Side-chain requirements for a minibinder against an archaeal DUF3860 domain

A phenylalanine, set in a loop just after a proline, marks the site studied here on the DUF3860 domain-containing protein from Archaea. Beside it lies a helical surface where arginines and an aspartate border small aliphatic residues. Every structure in this work was computed, and every verdict on binding was drawn from those models, not from measurement.

Target sequence: MRKRWTEERRLQRMHADWIVGYLRTNGPKTTREIIEAMKQNDLPVQAHILSRALRKSPFVTCIDKIIIEGQQQSVWAFDVDDTSENQ

Starting minibinder, 89 residues: SNEEEKEFRRHLKNFISALEKLLDALEDPKASDSKIREAIEDAIEEVDKIESDYLFAMIRAMLKAYKEGIDRKEVKKFVKNAIKALKNQ

Here is the predicted structure of the unmutated complex.
């Protein structure tokens, strides 16, 4: 008997590939910006699903929270360097 | 789960080993970019055998990105973080 979640895994991989490429190329982005960019590339995702995926990833971190049109948005960036300022 | 858990642990062990070999190559100042790329490809092959969640998907995506453009300092930091995260599984 096999576990059949390969379709969810494939969607997760498509989202991960896209998010990694997007953030590496464009630098830090808000959740709203990521959702809109994914929609334009035929990868629609709900905000709470995207936020959970980003929060679970140890390589992406929320570096800021800002207000846009009266709504708080998290700003996501890669965490490839810890907080090294001078070293 | 017996057989599924054993299979997952075997693939995870092999994947961690592939990442450790990649780290060894990254720490070798004589290693070529071709050797680093080969080690990245080996790691991708191993993670493709794992049917699991967002952590593995994100690590796989980063390995694919680094295969396209190798920044040794950045890859080394990523690989160290990945090994640490995986050993806490």
């Amino acid at each position: 008997m096999r576990k059949r979640w390969t379709e969810e895994r494939r969607l997760q991989r498509m989202h991960a590939d896209w998010i990694v490429g997007y953030l590496r190329t464009n630098g830090p982005k808000t959740t709203r910006e990521i959702i809109e960019a994914m929609k334009q590339n035929d990868l629609p995702v709900q905000a709470h699903i995207l936020s959970r995926a980003l929060r679970k990833s140890p390589f992406v971190t929320c570096i800021d929270k800002i207000i846009i049109e009266g709504q708080q948005q998290s700003v996501w960036a890669f965490d490839v360097d810890d907080t090294s300022e001078n070293q | 789960s017996n057989e599924e858990e054993k299979e997952f642990r075997r693939h995870l062990k092999n994947f961690i080993s592939a990442l450790e070999k990649l780290l060894d190559a990254l720490e070798d100042p004589k290693a070529s970019d071709s050797k680093i790329r080969e080690a990245i490809e080996d790691a991708i092959e191993e993670v493709d055998k794992i049917e699991s969640d967002y952590l593995f998907a994100m690590i796989r995506a980063m390995l694919k990105a680094y295969k396209e453009g190798i920044d040794r300092k950045e890859v080394k930091k990523f690989v160290k973080n990945a090994i640490k995260a995986l050993k806490n599984q």

In the starting model, the binder's third helix lay along the target from Gln12 to Arg24, and its fourth helix met the target's Pro58, Phe59 and Val80. Each step was compared with the parent, meaning the best design up to that point, and swaps were carried forward only when they produced a new parent.

The first step, R60M, left predicted binding about the same. The binder's Arg60, in the third helix, had rested against the target's Arg13 despite their like charges. Methionine kept that contact without the charge, and the binder's Asp48 gained a salt bridge to target Arg9, but its Met58 lost touch with target Val20. Relieving the apparent repulsion brought no net benefit.

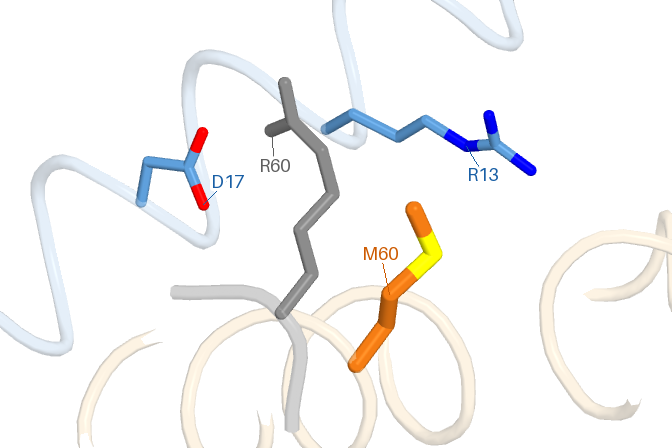
R60M near the target's Arg13 and Asp17, with the old side chain gray, the new one orange and target residues blue. In every panel, a dashed line is a polar contact in that particular model; the text goes by what most predictions agree on, which may be fewer bonds.

M62R ranked worse than the parent. Met62, in the binder's third helix, had lain against the target's Val20 and Phe78, and with arginine the model could not place the binder reliably. A charged group was probably costly to bury against these nonpolar side chains.

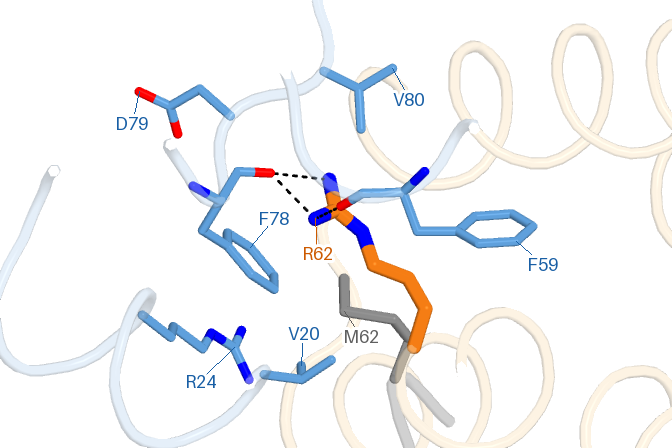
M62R with the target's Val20, Arg24, Phe59 and Phe78.

With A61L/A65P, the design came out far behind in the prediction. Both alanines belonged to the third helix, Ala61 facing the target's Ala16, Asp17 and Val20, and Ala65 facing its Arg24. The variant's position on the target was uncertain. Leucine may have crowded a close approach and proline may have distorted the helix, but their effects could not be separated.

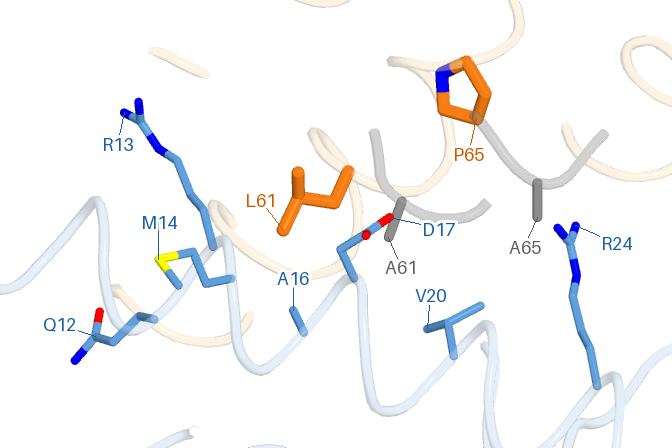
A61L/A65P with the target's Ala16, Asp17, Val20 and Arg24.

V47W made predicted binding much weaker. Val47, in the binder's second helix, had only grazed the target's Arg13, and the variant had no dependable binding geometry. So slight a contact does not explain the loss, although the bulky indole may have disturbed the binder's own packing.

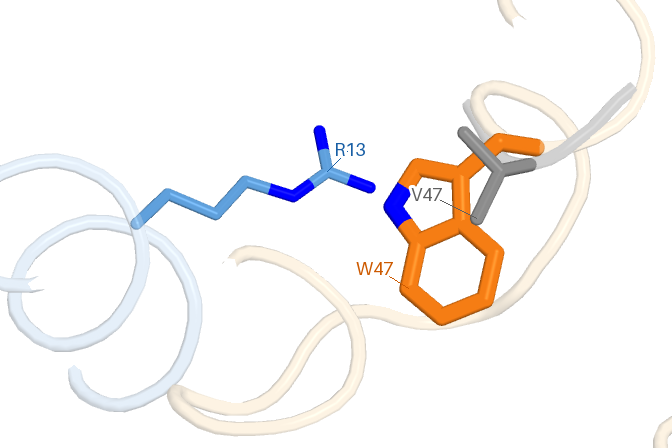
V47W near the target's Arg13, with the variant laid onto the earlier design's pose.

A65D was predicted to destabilize the complex. Aspartate might have paired with the target's Arg24, which the binder's Ala65 had touched, but no trustworthy arrangement emerged. Its poorer helix propensity, or the cost of stripping water from its charge, may have outweighed any attraction.

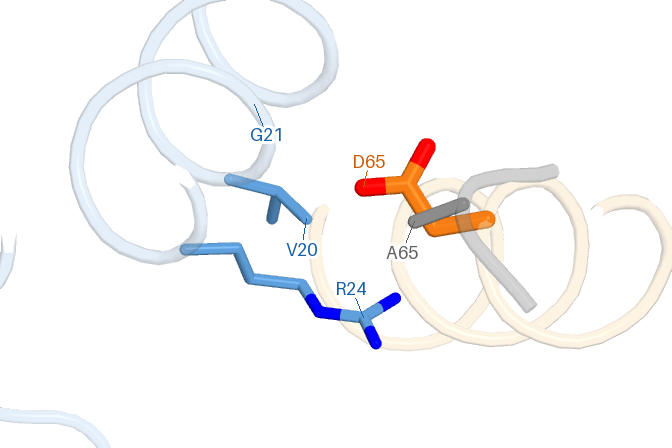
A65D with the target's Val20, Gly21 and Arg24.

Y54F/R60Y ranked about level with the parent. Tyr54, early in the binder's third helix, had contacted the target's Gln12 and Ala53. Phenylalanine retained these and also reached its His15, Ala16, Ile19, Ile49 and Leu50, while the binder's new Tyr60 lay against target Arg13 as arginine had. Contacts with target Val20 and Arg24 lapsed elsewhere, perhaps offsetting the ring's wider reach.

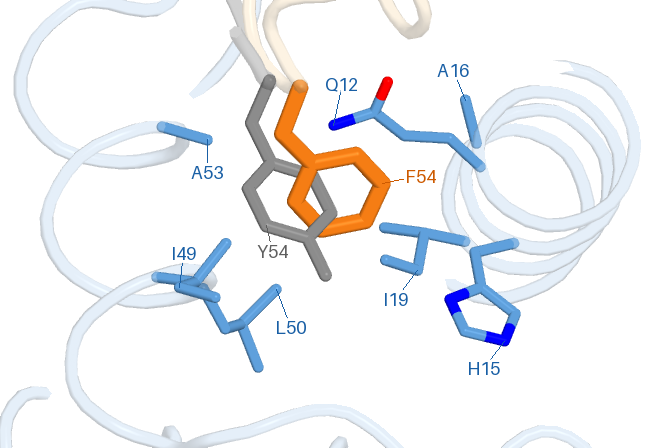
Y54F with the target's Gln12, His15, Ile19, Ile49 and Ala53, the old binder laid onto the new pose.

E51V made little difference to the prediction. Glu51, in the loop before the binder's third helix, had touched the target's Trp5 and Arg9, whereas valine touched only Trp5. Neither the acid nor its contact with the arginine appeared essential.

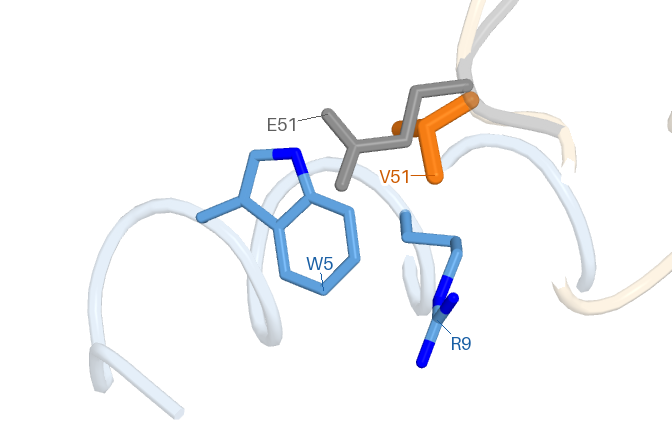
E51V with the target's Trp5 and Arg9, the old binder laid onto the new pose.

After I50D, predicted binding was weaker. Ile50, in the same binder loop, had made only glancing contact with the target's Arg9 and Arg13, and the aspartate variant could not be positioned with confidence. An acid might seem suited to those neighbours, but the hydrophobic side chain may have been needed to anchor the loop.

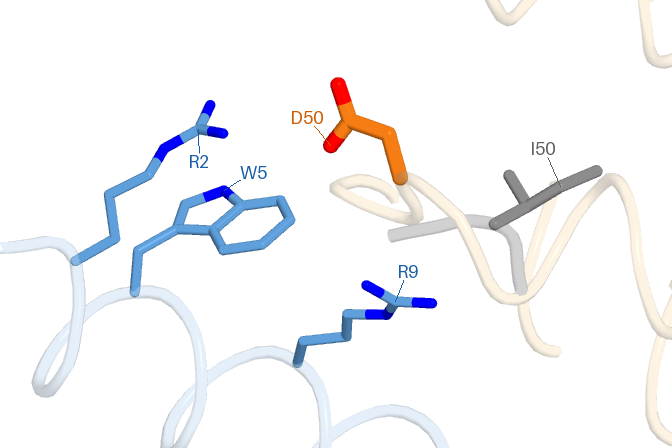
I50D with the target's Arg2, Trp5 and Arg9.

K77V/F78L came out ahead in the prediction and became the parent. In the binder's fourth helix, Lys77 had touched the target's Val80, and valine added its Asp81 and Asp82. Leucine kept the old ring's contact with target Phe59 and also reached target Phe78 and Val80, although the binder's Met62 drew away from target Val20 and Phe78. The aliphatic pair may have fitted this largely nonpolar patch better, but neither swap was tested alone.

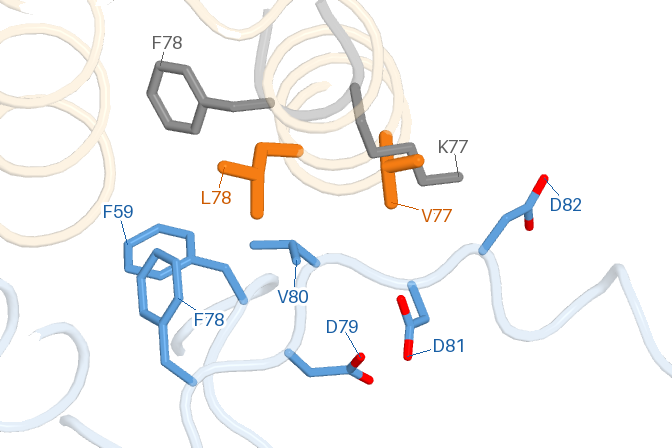
K77V/F78L with the target's Phe59, Phe78, Val80, Asp81 and Asp82.

N81I was predicted to stabilize the complex and was carried forward. Asn81, in the binder's fourth helix, had been resting on the target's Pro58 in the parent, and isoleucine did the same. A hydrocarbon side chain plausibly suited the nonpolar proline ring better than an amide. Elsewhere, the binder's Arg60 gained a salt bridge to target Asp17.

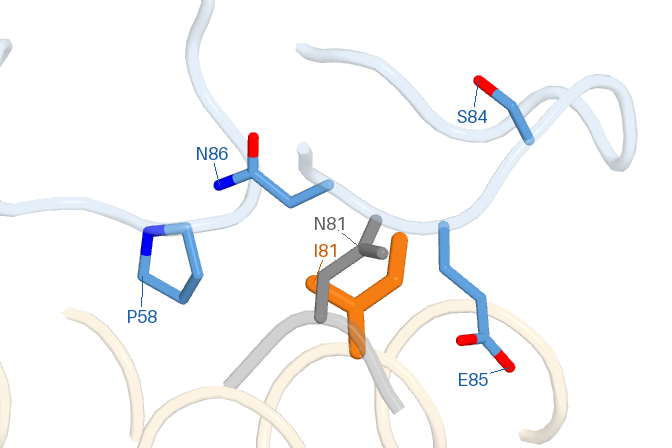
N81I with the target's Pro58, Ser84, Glu85 and Asn86.

A65G/E74A ranked far worse. The binder's Ala65 had by then only brushed the target's Val20 and Arg24, and glycine brushed Arg24 alone. In the fourth helix, shortening Glu74 to alanine loosened its contact with target Val80. The binder's Tyr66 also lost a hydrogen bond to target Arg24, and its Lys64 stopped packing against target Asp17. Glycine may have loosened the third helix, though either swap could have been responsible.

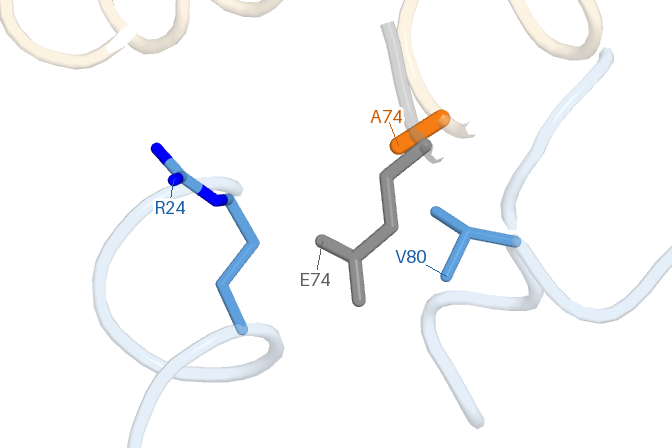
E74A with the target's Arg24 and Val80.

Y54L left the design far behind in the prediction. In this parent, the binder's Tyr54 had spanned the target's Gln12, His15, Ile49, Ala53 and Lys56, with a hydrogen bond to His15. Leucine retained only Ala53. Since phenylalanine had been tolerated alongside R60Y, the broad aromatic ring probably mattered more than the hydroxyl.

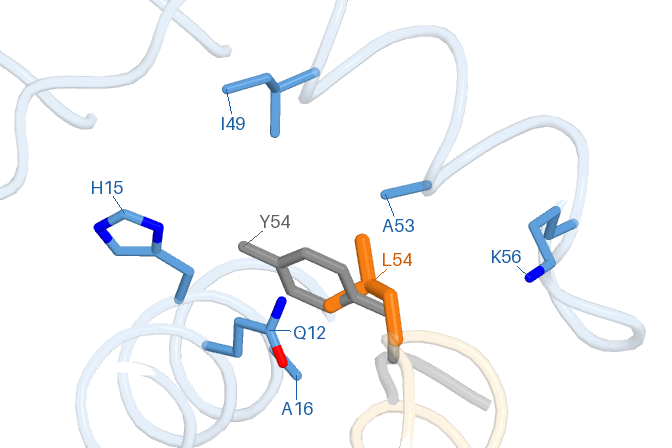
Y54L with the target's Gln12, His15, Ile49, Ala53 and Lys56.

M58F gave stronger predicted binding and supplied the new parent. Met58, in the binder's third helix, had met the target's Ala16, Val20, Ser57 and Phe59. Phenylalanine gave up Phe59 but added Ile19 and Ala53, apparently filling the hydrophobic hollow between target helices more completely. The gain came despite peripheral losses, including the hydrogen bond from binder Tyr66 to target Arg24.

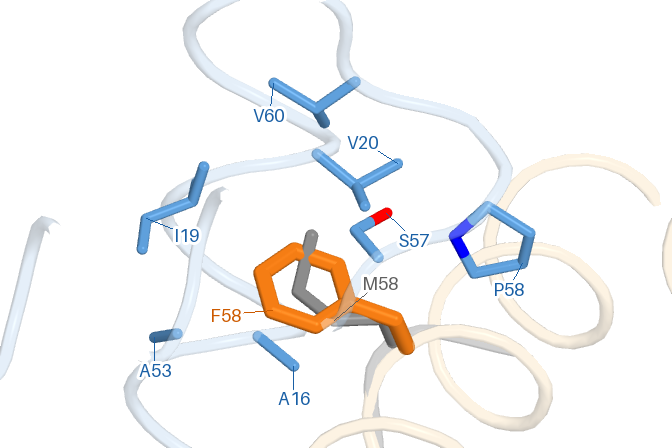
M58F with the target's Ala16, Ile19, Val20, Ala53 and Ser57.

For D48E, the ranking was worse. Asp48, in the binder's second helix, had formed a salt bridge with the target's Arg13 and a backbone hydrogen bond with its Arg9. Glutamate lost both and merely skimmed Arg13. Because the charge was unchanged, the extra methylene presumably carried the carboxylate out of position.

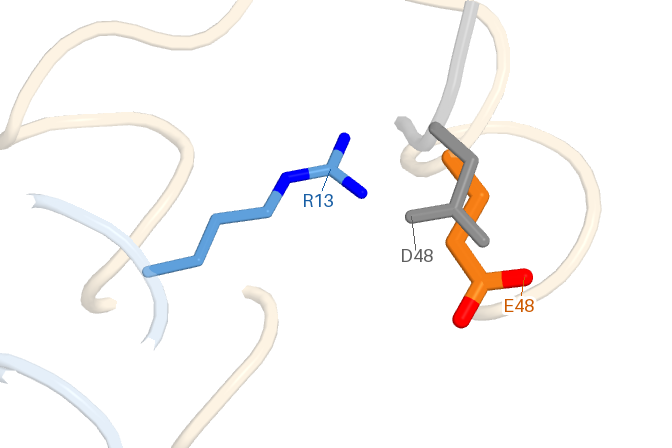
D48E beside the target's Arg13.

I50L was predicted to be roughly neutral. Leucine exchanged the binder loop's faint contacts with target Arg9 and Arg13 for a backbone hydrogen bond with Arg9. Taken with the aspartate result, this suggested that hydrophobic character mattered more here than exact shape.

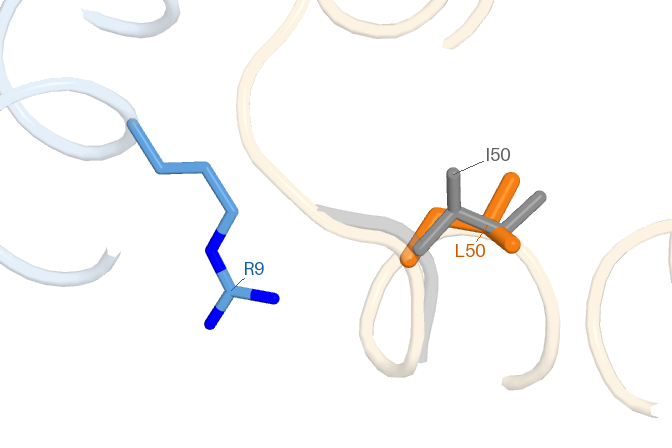
I50L beside the target's Arg9.

L55A weakened predicted binding. Leu55, in the binder's third helix, had sat against the target's Pro58, whereas alanine scarcely reached that proline or the nearby Lys56. The binder's Ile59 picked up contact with the proline, but apparently could not replace the lost nonpolar surface.

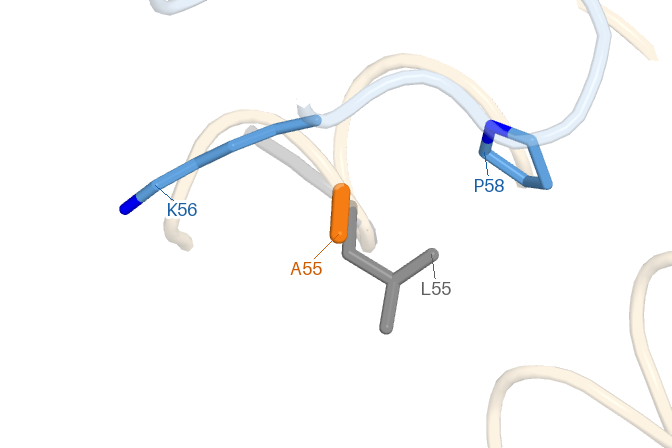
L55A with the target's Lys56 and Pro58.

Y66L/E74R was predicted to destabilize the complex greatly. Tyr66, in the binder's third helix, had leaned on the target's Arg24 and Phe78, and leucine held no persistent contact. Arginine in place of the binder's Glu74, which had touched target Val80, formed a salt bridge with target Asp82 but also came close to the like-charged Arg24. The missing ring, the repulsion or both may have caused the decline.

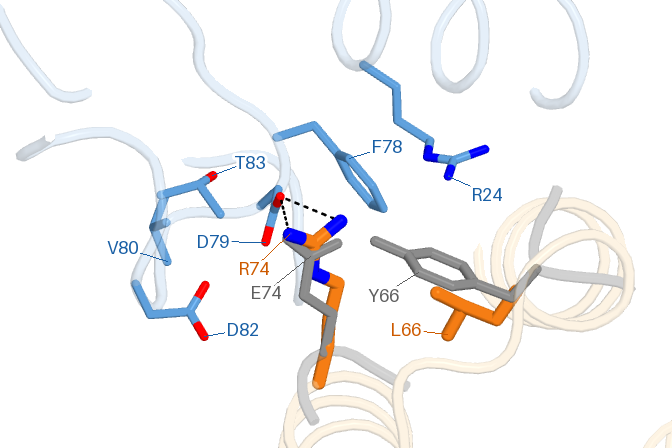
Y66L/E74R with the target's Arg24, Phe78, Val80 and Asp82.

E46D left the ranking essentially unchanged. Neither acid at this position in the binder's second helix made lasting contact with the target. The binder's Ala85 regained contact with target Pro58 while its Asp48 lost the backbone hydrogen bond to target Arg9, with no evident net effect.

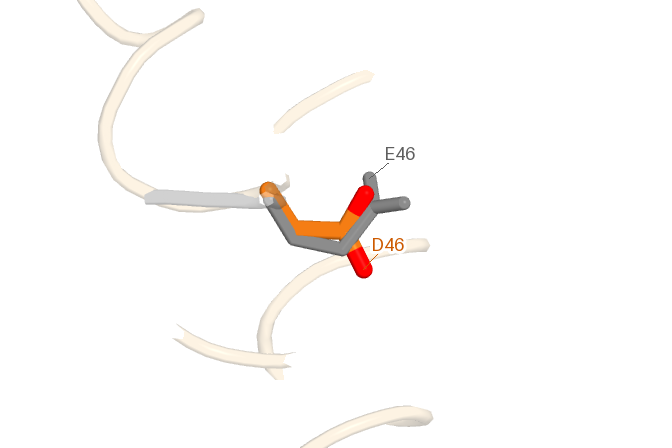
E46D, with no target residue close enough to be drawn.

The best design overall carried M58F/K77V/F78L/N81I. It ranked far better than the start, and its interface was predicted with confidence.

Final sequence: SNEEEKEFRRHLKNFISALEKLLDALEDPKASDSKIREAIEDAIEEVDKIESDYLFAFIRAMLKAYKEGIDRKEVKVLVKIAIKALKNQ

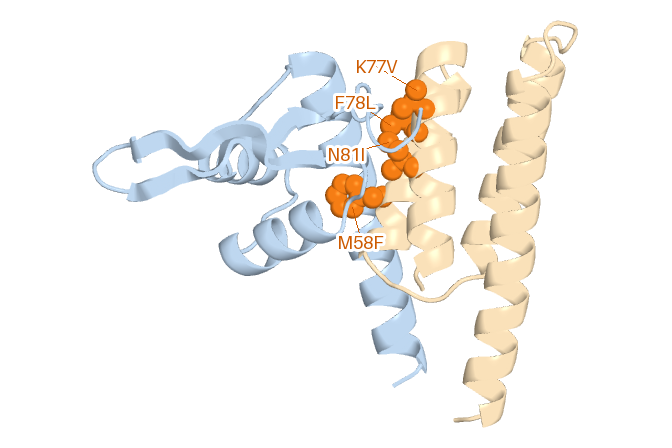
The final complex, with the target pale blue, the binder pale orange and side chains that differ from the start as orange spheres.

The predictions favored an interface built around two nonpolar regions. In the first, aromatic rings at binder positions 54 and 58 covered the target's His15, Ala16, Ile19, Val20 and Ala53. In the second, the binder's Leu55, Ile59, Met62, Leu78 and Ile81 gathered around the target's Pro58 and Phe59, with Leu78 supported only as a pair with Val77. At the edge, the models preferred the short acid of binder Asp48 against target Arg13, while binder Arg60 and Lys64 paired with target Asp17. They also favored keeping the binder's Ala61, Ala65, Tyr66 and Glu74, although only Ala65 was varied alone.

Binder positions 46, 51 and 60 tolerated the swaps tried, and position 50 accepted isoleucine or leucine. The predictions argued against introducing arginine at binder position 62, aspartate at 50 or 65 and tryptophan at 47, and against shrinking 54 to leucine or 55 to alanine. Despite the target's many arginines, they favored well-fitted hydrophobic side chains over added charge.